# Fitting a nanobody to a Bradymonadales kinase

A surface of small, polar and acidic side chains poses a chemical problem: a binder must find enough to pack against while compensating the polar groups it strips of water. This site offered such a mixture, across strands, loops and a helix. The target was a serine/threonine protein kinase from Bradymonadales, possibly a single domain of it. Every structure and outcome here reflects a prediction model's reading of the interface, not a laboratory measurement.

Target sequence: MIFRSNCLLKRALLGSLLAISLSTAACADFQITTPDQMVEVSKTKDTAADYVAMTHHGVVVRAQTFEVGESRGADAPPASLEFWEQAVMERMRTRGGYALLEKSDIEAASGEKGLRFEFGRDQNGAPYRYTVALFVTDERIHLIEAGGRQDRYDEATAAVDQALESYVIKR

Starting nanobody: QVQLQESGGGLVQPGGSLRLSCAASGFTSSILFMRWYRQAPGEEREFVAFILVGTDDTNYADSVKGRFTISRDNGKNTLYLQMNSLKPEDTAVYFCVAYDRFSGKSWGQGTQVTVSS

Here is the predicted structure of the unmutated complex.
């Protein structure tokens, strides 16, 4: 069975990837603008990501959403920023060995408040950076992640910030 | 680059109304969304309202929901904020913000709103 993207690209508008790939990825639950320095990867087999873009030096931006309060009964994920803050910290610490460098407030383009986490770790003797932006609404959790080698990430910081600043939560 | 100019601020009594305008000029065809922010003396800037260009989907801060309405004048590149049932805590400088696909965020200079008896 073929994996389907949850996002609509504006590919049908012109029928050309050249014109459309410079525009906006519009999904049912969010909108994000791909920075000029990145290319959308629309045919990834990553079943967890709703949006993926990357630089040609391997700095990746990913967006993923999932429902809260409406999934399978009593096991539904809570609509709590504090709960998901703890979940992000636990996952990055235990699964990835990442150290938290900074935590700050962030605001989606549409005005929702959330949290931004900056993480770092060494991998095979090279430093890596990883950013998580987290928004929790009554209906959905939004995770926007960016990562790569620190030197490449440092070059791409403006693009990562531009992508995060463009993030619109749709209702 | 997009240039923004706010107008319509002033002094109003509690319970009163004001309509703010924000005229956008320059290369406006690539604006993705627009926002109103406000800043009271000694406080951080606060999100007020958002509108998505194209679909006109909106969102509001909880503190203004039901009292304020954001809108756009189709074809004139003007953003509005209709403010009703004004309270003293709405006193602030109000800023218009546009996010352009190519040049990013642009801020207006702000317009003062004062709600006082």
């Amino acid at each position: 069975m073929i994996f389907r993207s949850n996002c609509l690209l504006k590919r049908a508008l012109l029928g050309s990837l050249l014109a459309i790939s410079l525009s906006t990825a519009a999904c049912a639950d969010f909108q994000i603008t791909t920075p000029d320095q990145m290319v959308e990867v629309s045919k990834t087999k990553d079943t967890a990501a709703d949006y993926v873009a990357m630089t040609h030096h391997g700095v990746v931006v990913r967006a993923q959403t999932f429902e809260v309060g409406e999934s399978r009964g009593a096991d539904a994920p809570p609509a709590s920023l504090e709960f998901w803050e703890q979940a992000v910290m636990e996952r990055m610490r235990t699964r990835g060995g990442y150290a938290l460098l900074e935590k700050s407030d962030i605001e989606a383009a549409s005005g929702e408040k959330g949290l931004r986490f900056e993480f770092g770790r060494d991998q095979n003797g090279a430093p890596y950076r990883y950013t998580v932006a987290l928004f929790v609404t009554d209906e959905r959790i939004h995770l926007i992640e960016a990562g790569g080698r620190q030197d490449r990430y440092d070059e791409a910081t403006a693009a990562v910030d531009q992508a995060l600043e463009s993030y619109v939560i749709k209702r | 680059q997009v240039q923004l100019q706010e107008s319509g601020g002033g002094l109003v009594q509690p319970g009163g109304s004001l309509r703010l305008s924000c005229a956008a000029s320059g290369f406006t065809s690539s604006i993705l969304f627009m926002r109103w922010y406000r800043q009271a003396p000694g406080e951080e800037r606060e999100f007020v309202a958002f509108i998505l260009v194209g679909t006109d989907d909106t969102n509001y801060a909880d503190s203004v929901k039901g009292r304020f309405t954001i809108s756009r004048d189709n074809g004139k590149n003007t953003l509005y904020l209709q403010m009703n049932s004004l309270k003293p805590e709405d006193t602030a400088v109000y800023f218009c913000v546009a996010y352009d696909r190519f040049s990013g965020k642009s801020w207006g200079q702000g317009t003062q709103v004062t709600v006082s008896s």

Numbering runs sequentially along each chain rather than following an antibody scheme. Each step made one change to the template, the best design so far, and was compared with it.

## Step 1: position 59

N to Y at position 59, in CDR2, replaced an asparagine that hydrogen-bonded to the target's E112 and S110 backbone. The variant's predicted affinity came out far behind the template's. No reliable binding pose emerged; the bulky ring probably could not reproduce those bonds.

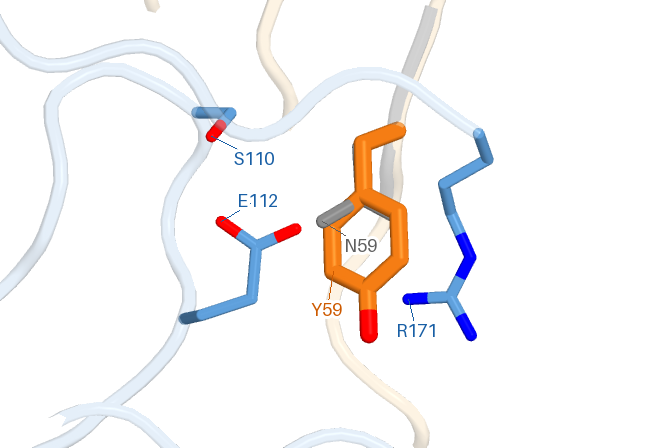
N to Y at position 59, overlaid on the template's pose near target S110 and E112, with the old side chain gray, the new one orange and target residues blue. The close-ups each come from a single predicted structure, whose polar contacts are dashed; the text follows the consensus of the predictions, so the two can differ.

## Step 2: position 59

N to H at position 59 replaced the same hydrogen-bonding asparagine with a smaller ring. In short, much worse binding was predicted. The pose was again uncertain, suggesting that the amide's size and geometry mattered beyond its polarity. N59 stayed.

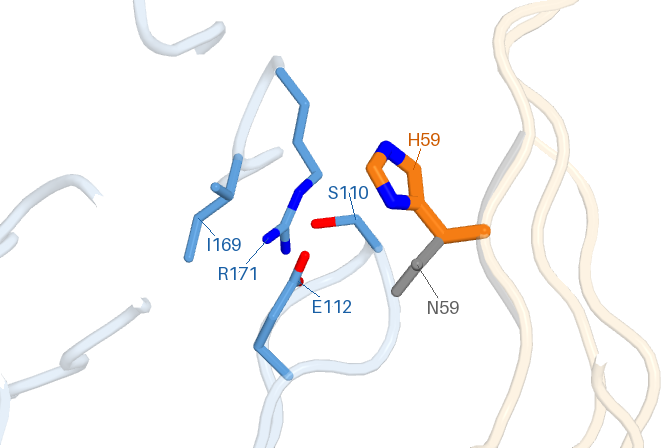
N to H at position 59, overlaid on the template's pose near target S110 and E112.

## Step 3: position 32

L to A at position 32 shortened a CDR1 side chain that packed against target T33. The change hurt modelled binding and left no dependable pose. A lone methyl group may have been too little to support this part of the loop.

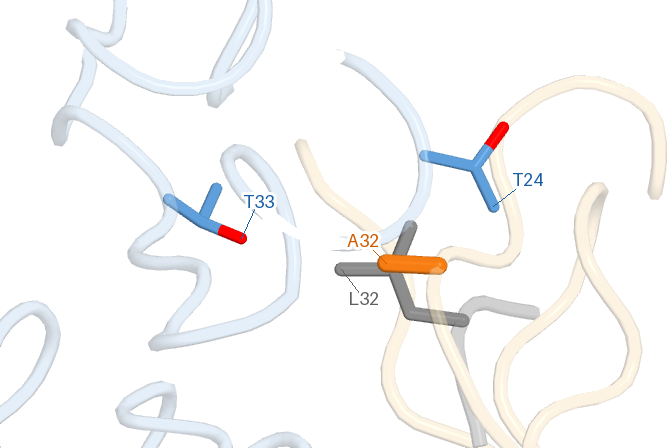
L to A at position 32, with target T24 and T33.

## Step 4: position 32

L to V at position 32 trimmed that leucine beside target T33 more modestly. It was predicted to be an improvement and entered the template. Valine only grazed target Q31 and T33, so contacts did not explain the gain; a compact, branched side chain may have suited the loop's shape.

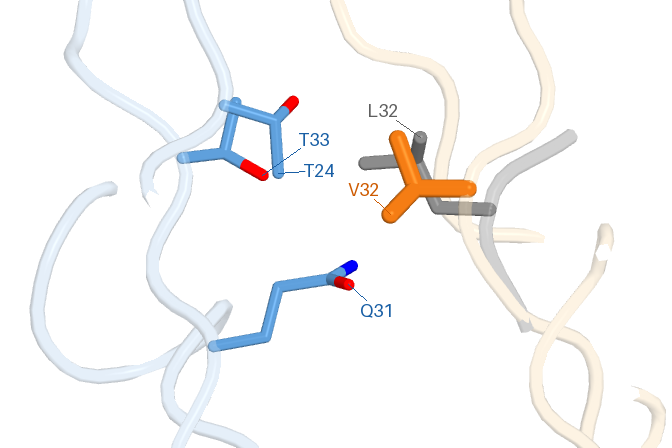
L to V at position 32, with target T24, Q31 and T33.

## Step 5: position 99

Y to D at position 99, in CDR3, removed a ring that packed on target S166 and hydrogen-bonded to the Q162 backbone. The model expected binding to fall. Aspartate made no lasting contact. Hydrogen bonds shifted elsewhere, and new salt bridges linked binder R101 to target D36 and binder K105 to target E165, but these apparently could not replace the ring's packing.

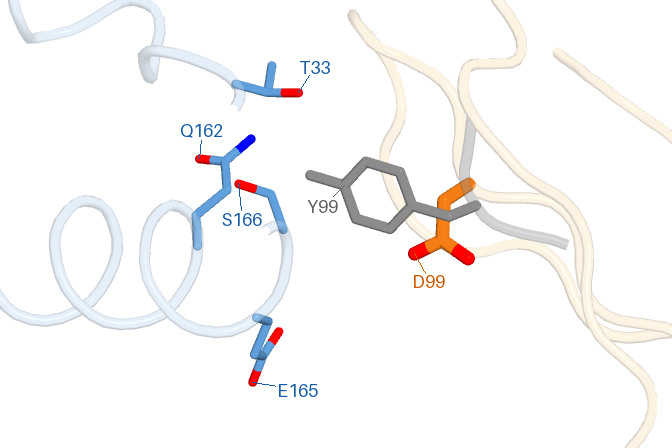
Y to D at position 99, with target T33, Q162, E165 and S166.

## Step 6: position 33

F to H at position 33 altered a CDR1 ring that lay against target A109, S166 and V168. The prediction marked it as strongly affinity-reducing. Histidine kept only the A109 contact, probably being too small and polar for this largely nonpolar patch.

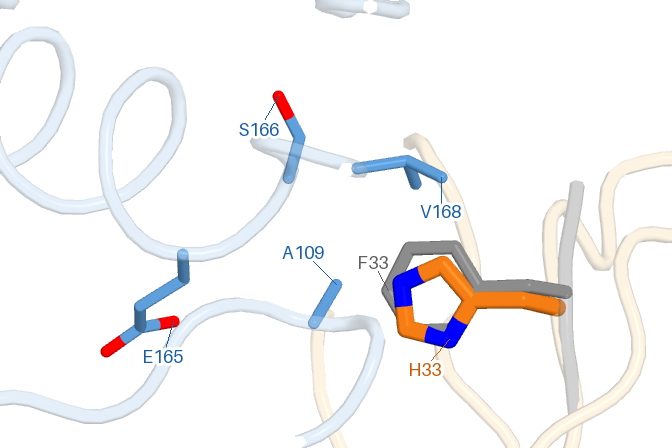
F to H at position 33, with target A109, S166 and V168.

## Step 7: position 33

F to Y at position 33 added a hydroxyl to the ring covering that patch. Computed affinity came out behind the template's. Tyrosine still packed on target A109 and hydrogen-bonded to the E165 backbone, but lost S166 and V168. Accommodating the hydroxyl may have displaced the ring, and F33 was retained.

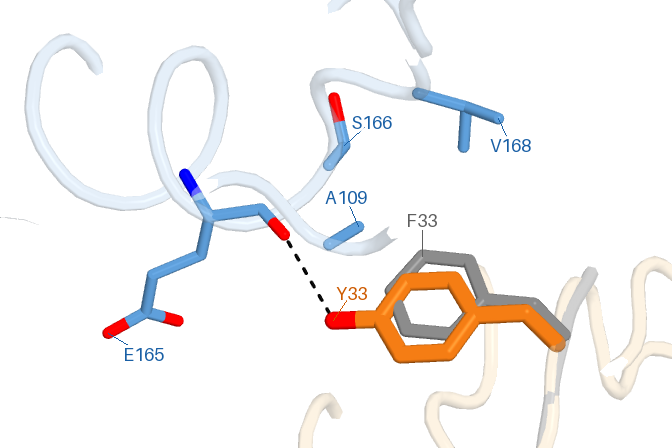
F to Y at position 33, with target A109, E165, S166 and V168.

## Step 8: position 105

K to L at position 105 replaced a CDR3 lysine that only brushed target E165. The short version was better predicted binding, and the change was kept. Leucine also made little contact, but binder Y99 gained packing on target T33 and a hydrogen bond to Q162, while binder R101 and F102 lost contacts around target L22 and T24. The benefit may have come indirectly, through CDR3 settling differently.

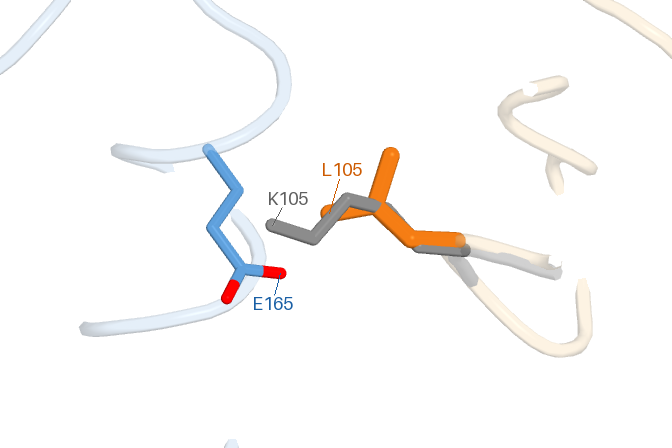
K to L at position 105, with target E165.

## Step 9: position 105

L to G at position 105 removed the side chain that skimmed target E165. This was neutral for modelled binding, so L105 remained. Glycine hardly touched E165 either; binder Y99 gained packing there, while binder R35 lost its bond to the target's A109 backbone. The earlier gain probably owed more to removing lysine than to adding leucine.

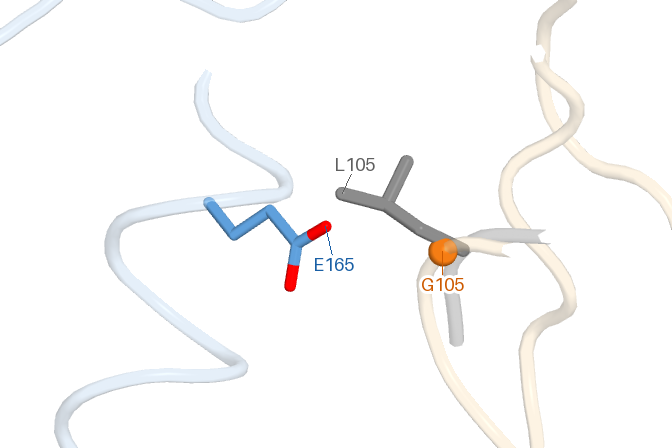
L to G at position 105, with target E165.

## Step 10: position 101

R to T at position 101 replaced a CDR3 arginine that packed on target T33 and hydrogen-bonded to the T34 backbone. It was predicted to be a major setback. The model could not place the binder with confidence, perhaps because threonine lacked arginine's reach, charge or both.

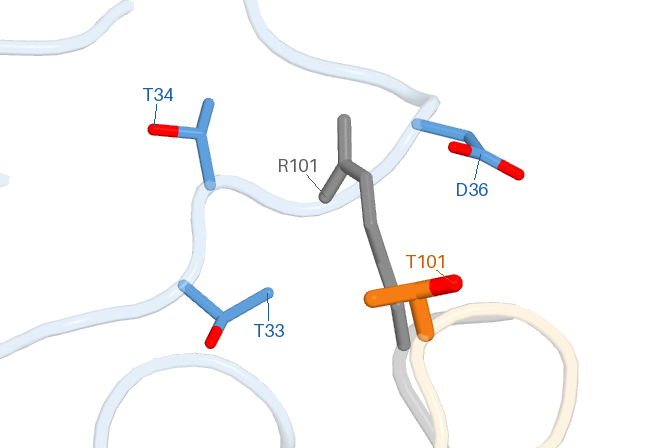
R to T at position 101, overlaid on the template's pose near target T33, T34 and D36.

## Step 11: position 35

R to I at position 35 removed a CDR1 arginine that hydrogen-bonded to the target's A109 backbone. The model expected binding to fall sharply. The nanobody adopted a different pose, with isoleucine against target V41 and M54. The lost hydrogen bond had probably helped anchor the original orientation.

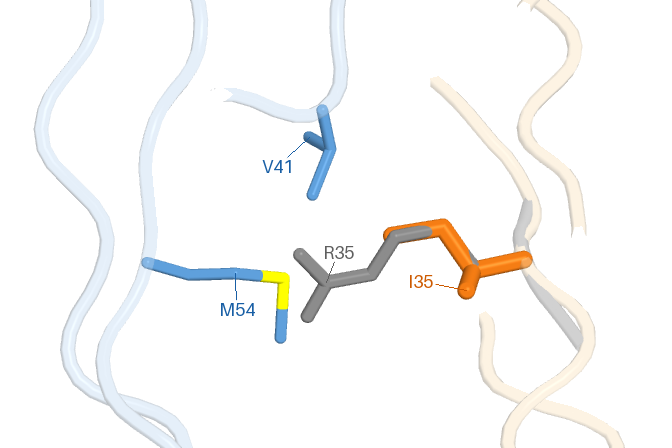
R to I at position 35, with the old binder overlaid on the new pose near target V41 and M54.

## Step 12: position 102

F to H at position 102 changed a CDR3 ring in faint contact with target D36 and Q162. It registered as affinity-enhancing in the prediction and joined the template. Histidine packed against and hydrogen-bonded to D36, while its backbone bonded to Q162. A ring able to donate a hydrogen bond plausibly suited the carboxylate better.

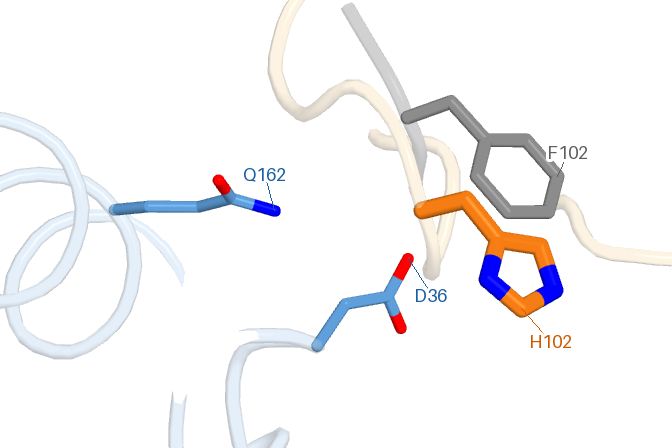
F to H at position 102, with target D36 and Q162.

## Step 13: position 99

Y to F at position 99 removed the hydroxyl from a tyrosine that packed on target T33, Q162, E165 and S166 and bonded to the Q162 backbone. Predicted affinity came out ahead, and F99 was carried forward. The ring still packed on T33, Q162 and S166, without the hydrogen bond. Together with the aspartate result, this suggested that packing mattered most here, and that the hydroxyl had not repaid the cost of leaving water.

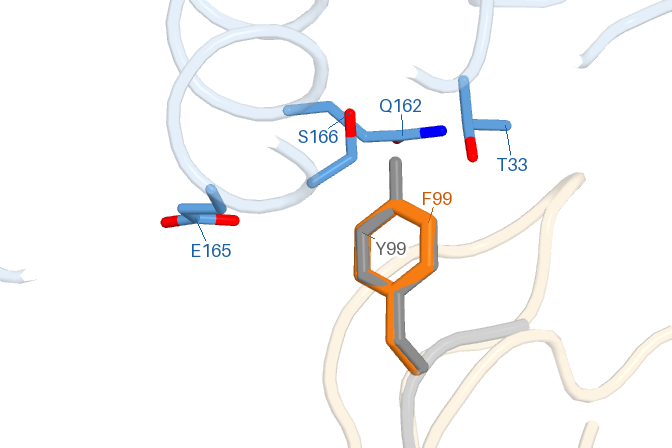
Y to F at position 99, with target T33, Q162, E165 and S166.

## Step 14: position 50

F to R at position 50 replaced a CDR2 ring resting on target A109, S110 and V168. In brief, far weaker binding was expected. No convincing pose formed, probably because a flexible, charged side chain was a poor cover for this uncharged patch.

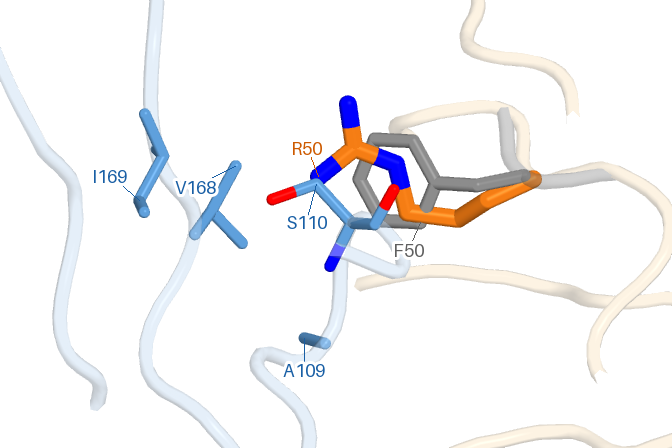
F to R at position 50, overlaid on the template's pose near target A109, S110 and V168.

## Step 15: position 33

F to T at position 33 removed the ring spanning target A109, S166 and V168. The change badly hurt predicted binding. Threonine scarcely reached V168, and binder R35 and H102 lost their hydrogen bonds to target A109 and Q162, although R35 gained packing on A109. Like histidine and tyrosine, threonine apparently could not match phenylalanine's nonpolar fit.

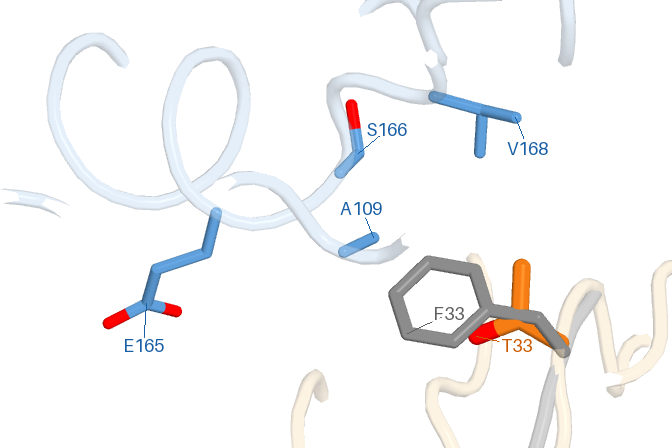
F to T at position 33, with target A109, S166 and V168.

## Step 16: position 52

L to M at position 52 lengthened a CDR2 side chain that packed on target Q31. It was predicted to be a wash, so L52 stayed. Methionine also reached target V168, while binder R101 lost a hydrogen bond to target S23; these small shifts may have offset each other.

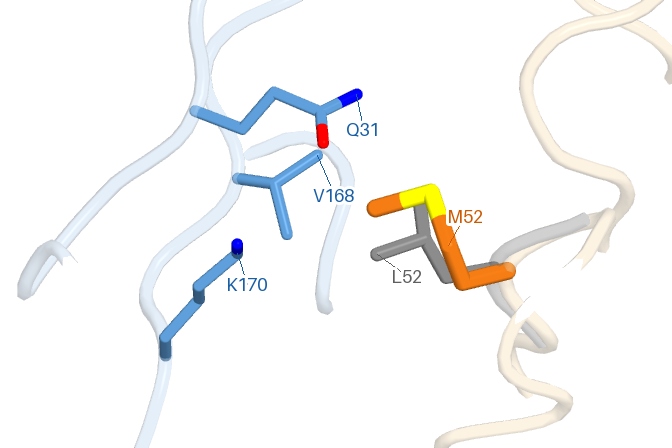
L to M at position 52, with target Q31 and V168.

## Step 17: position 101

R to K at position 101 replaced an arginine that by then packed on target S23 and hydrogen-bonded to S23, T24 and, through its backbone, Q162. The model expected binding to hold, and R101 stayed. Lysine kept the S23 and Q162 contacts and packed on target T33, though the T24 bond and binder H102's bond to Q162 disappeared. Unlike threonine, it preserved length and positive charge, which seemed sufficient.

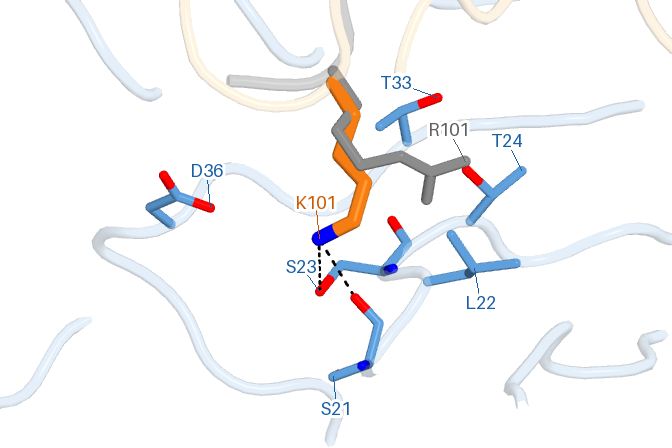
R to K at position 101, with target S23, T24 and T33.

## The resulting design

The best design was the template from step 13, carrying V32, F99, H102 and L105. It had a confidently modelled interface and was predicted to bind far better than the starting nanobody.

Final sequence: QVQLQESGGGLVQPGGSLRLSCAASGFTSSIVFMRWYRQAPGEEREFVAFILVGTDDTNYADSVKGRFTISRDNGKNTLYLQMNSLKPEDTAVYFCVAFDRHSGLSWGQGTQVTVSS

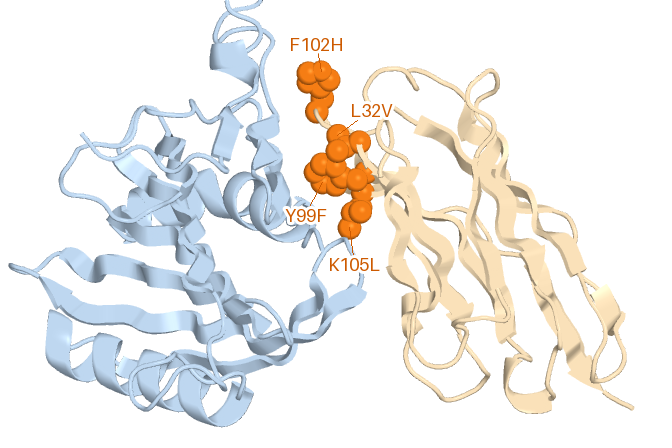
The final complex, with the target pale blue, the binder pale orange and the side chains that differ from the start as orange spheres.

## What this target wants from a binder

The predictions favored phenylalanine at binder positions 33 and 50, covering the target's A109 and V168, and at 99, against its T33, Q162 and S166. Around these rings they favored well-matched polar partners: binder R35 for the target's A109 backbone, N59 for its S110 backbone and E112, H102 for its D36, and a long, positive side chain at 101 near its S23. Framework Y37 and F47 also contacted the target around E107, but were never varied.

At the binder's margins, the predictions preferred valine at 32 and either leucine or glycine over lysine at 105, and accepted leucine or methionine at 52. They argued against polar or charged replacements for the packing rings, rings at 59, isoleucine at 35, alanine at 32 and a short side chain at 101. A new hydrogen bond or salt bridge did not compensate when it came at the expense of aromatic packing.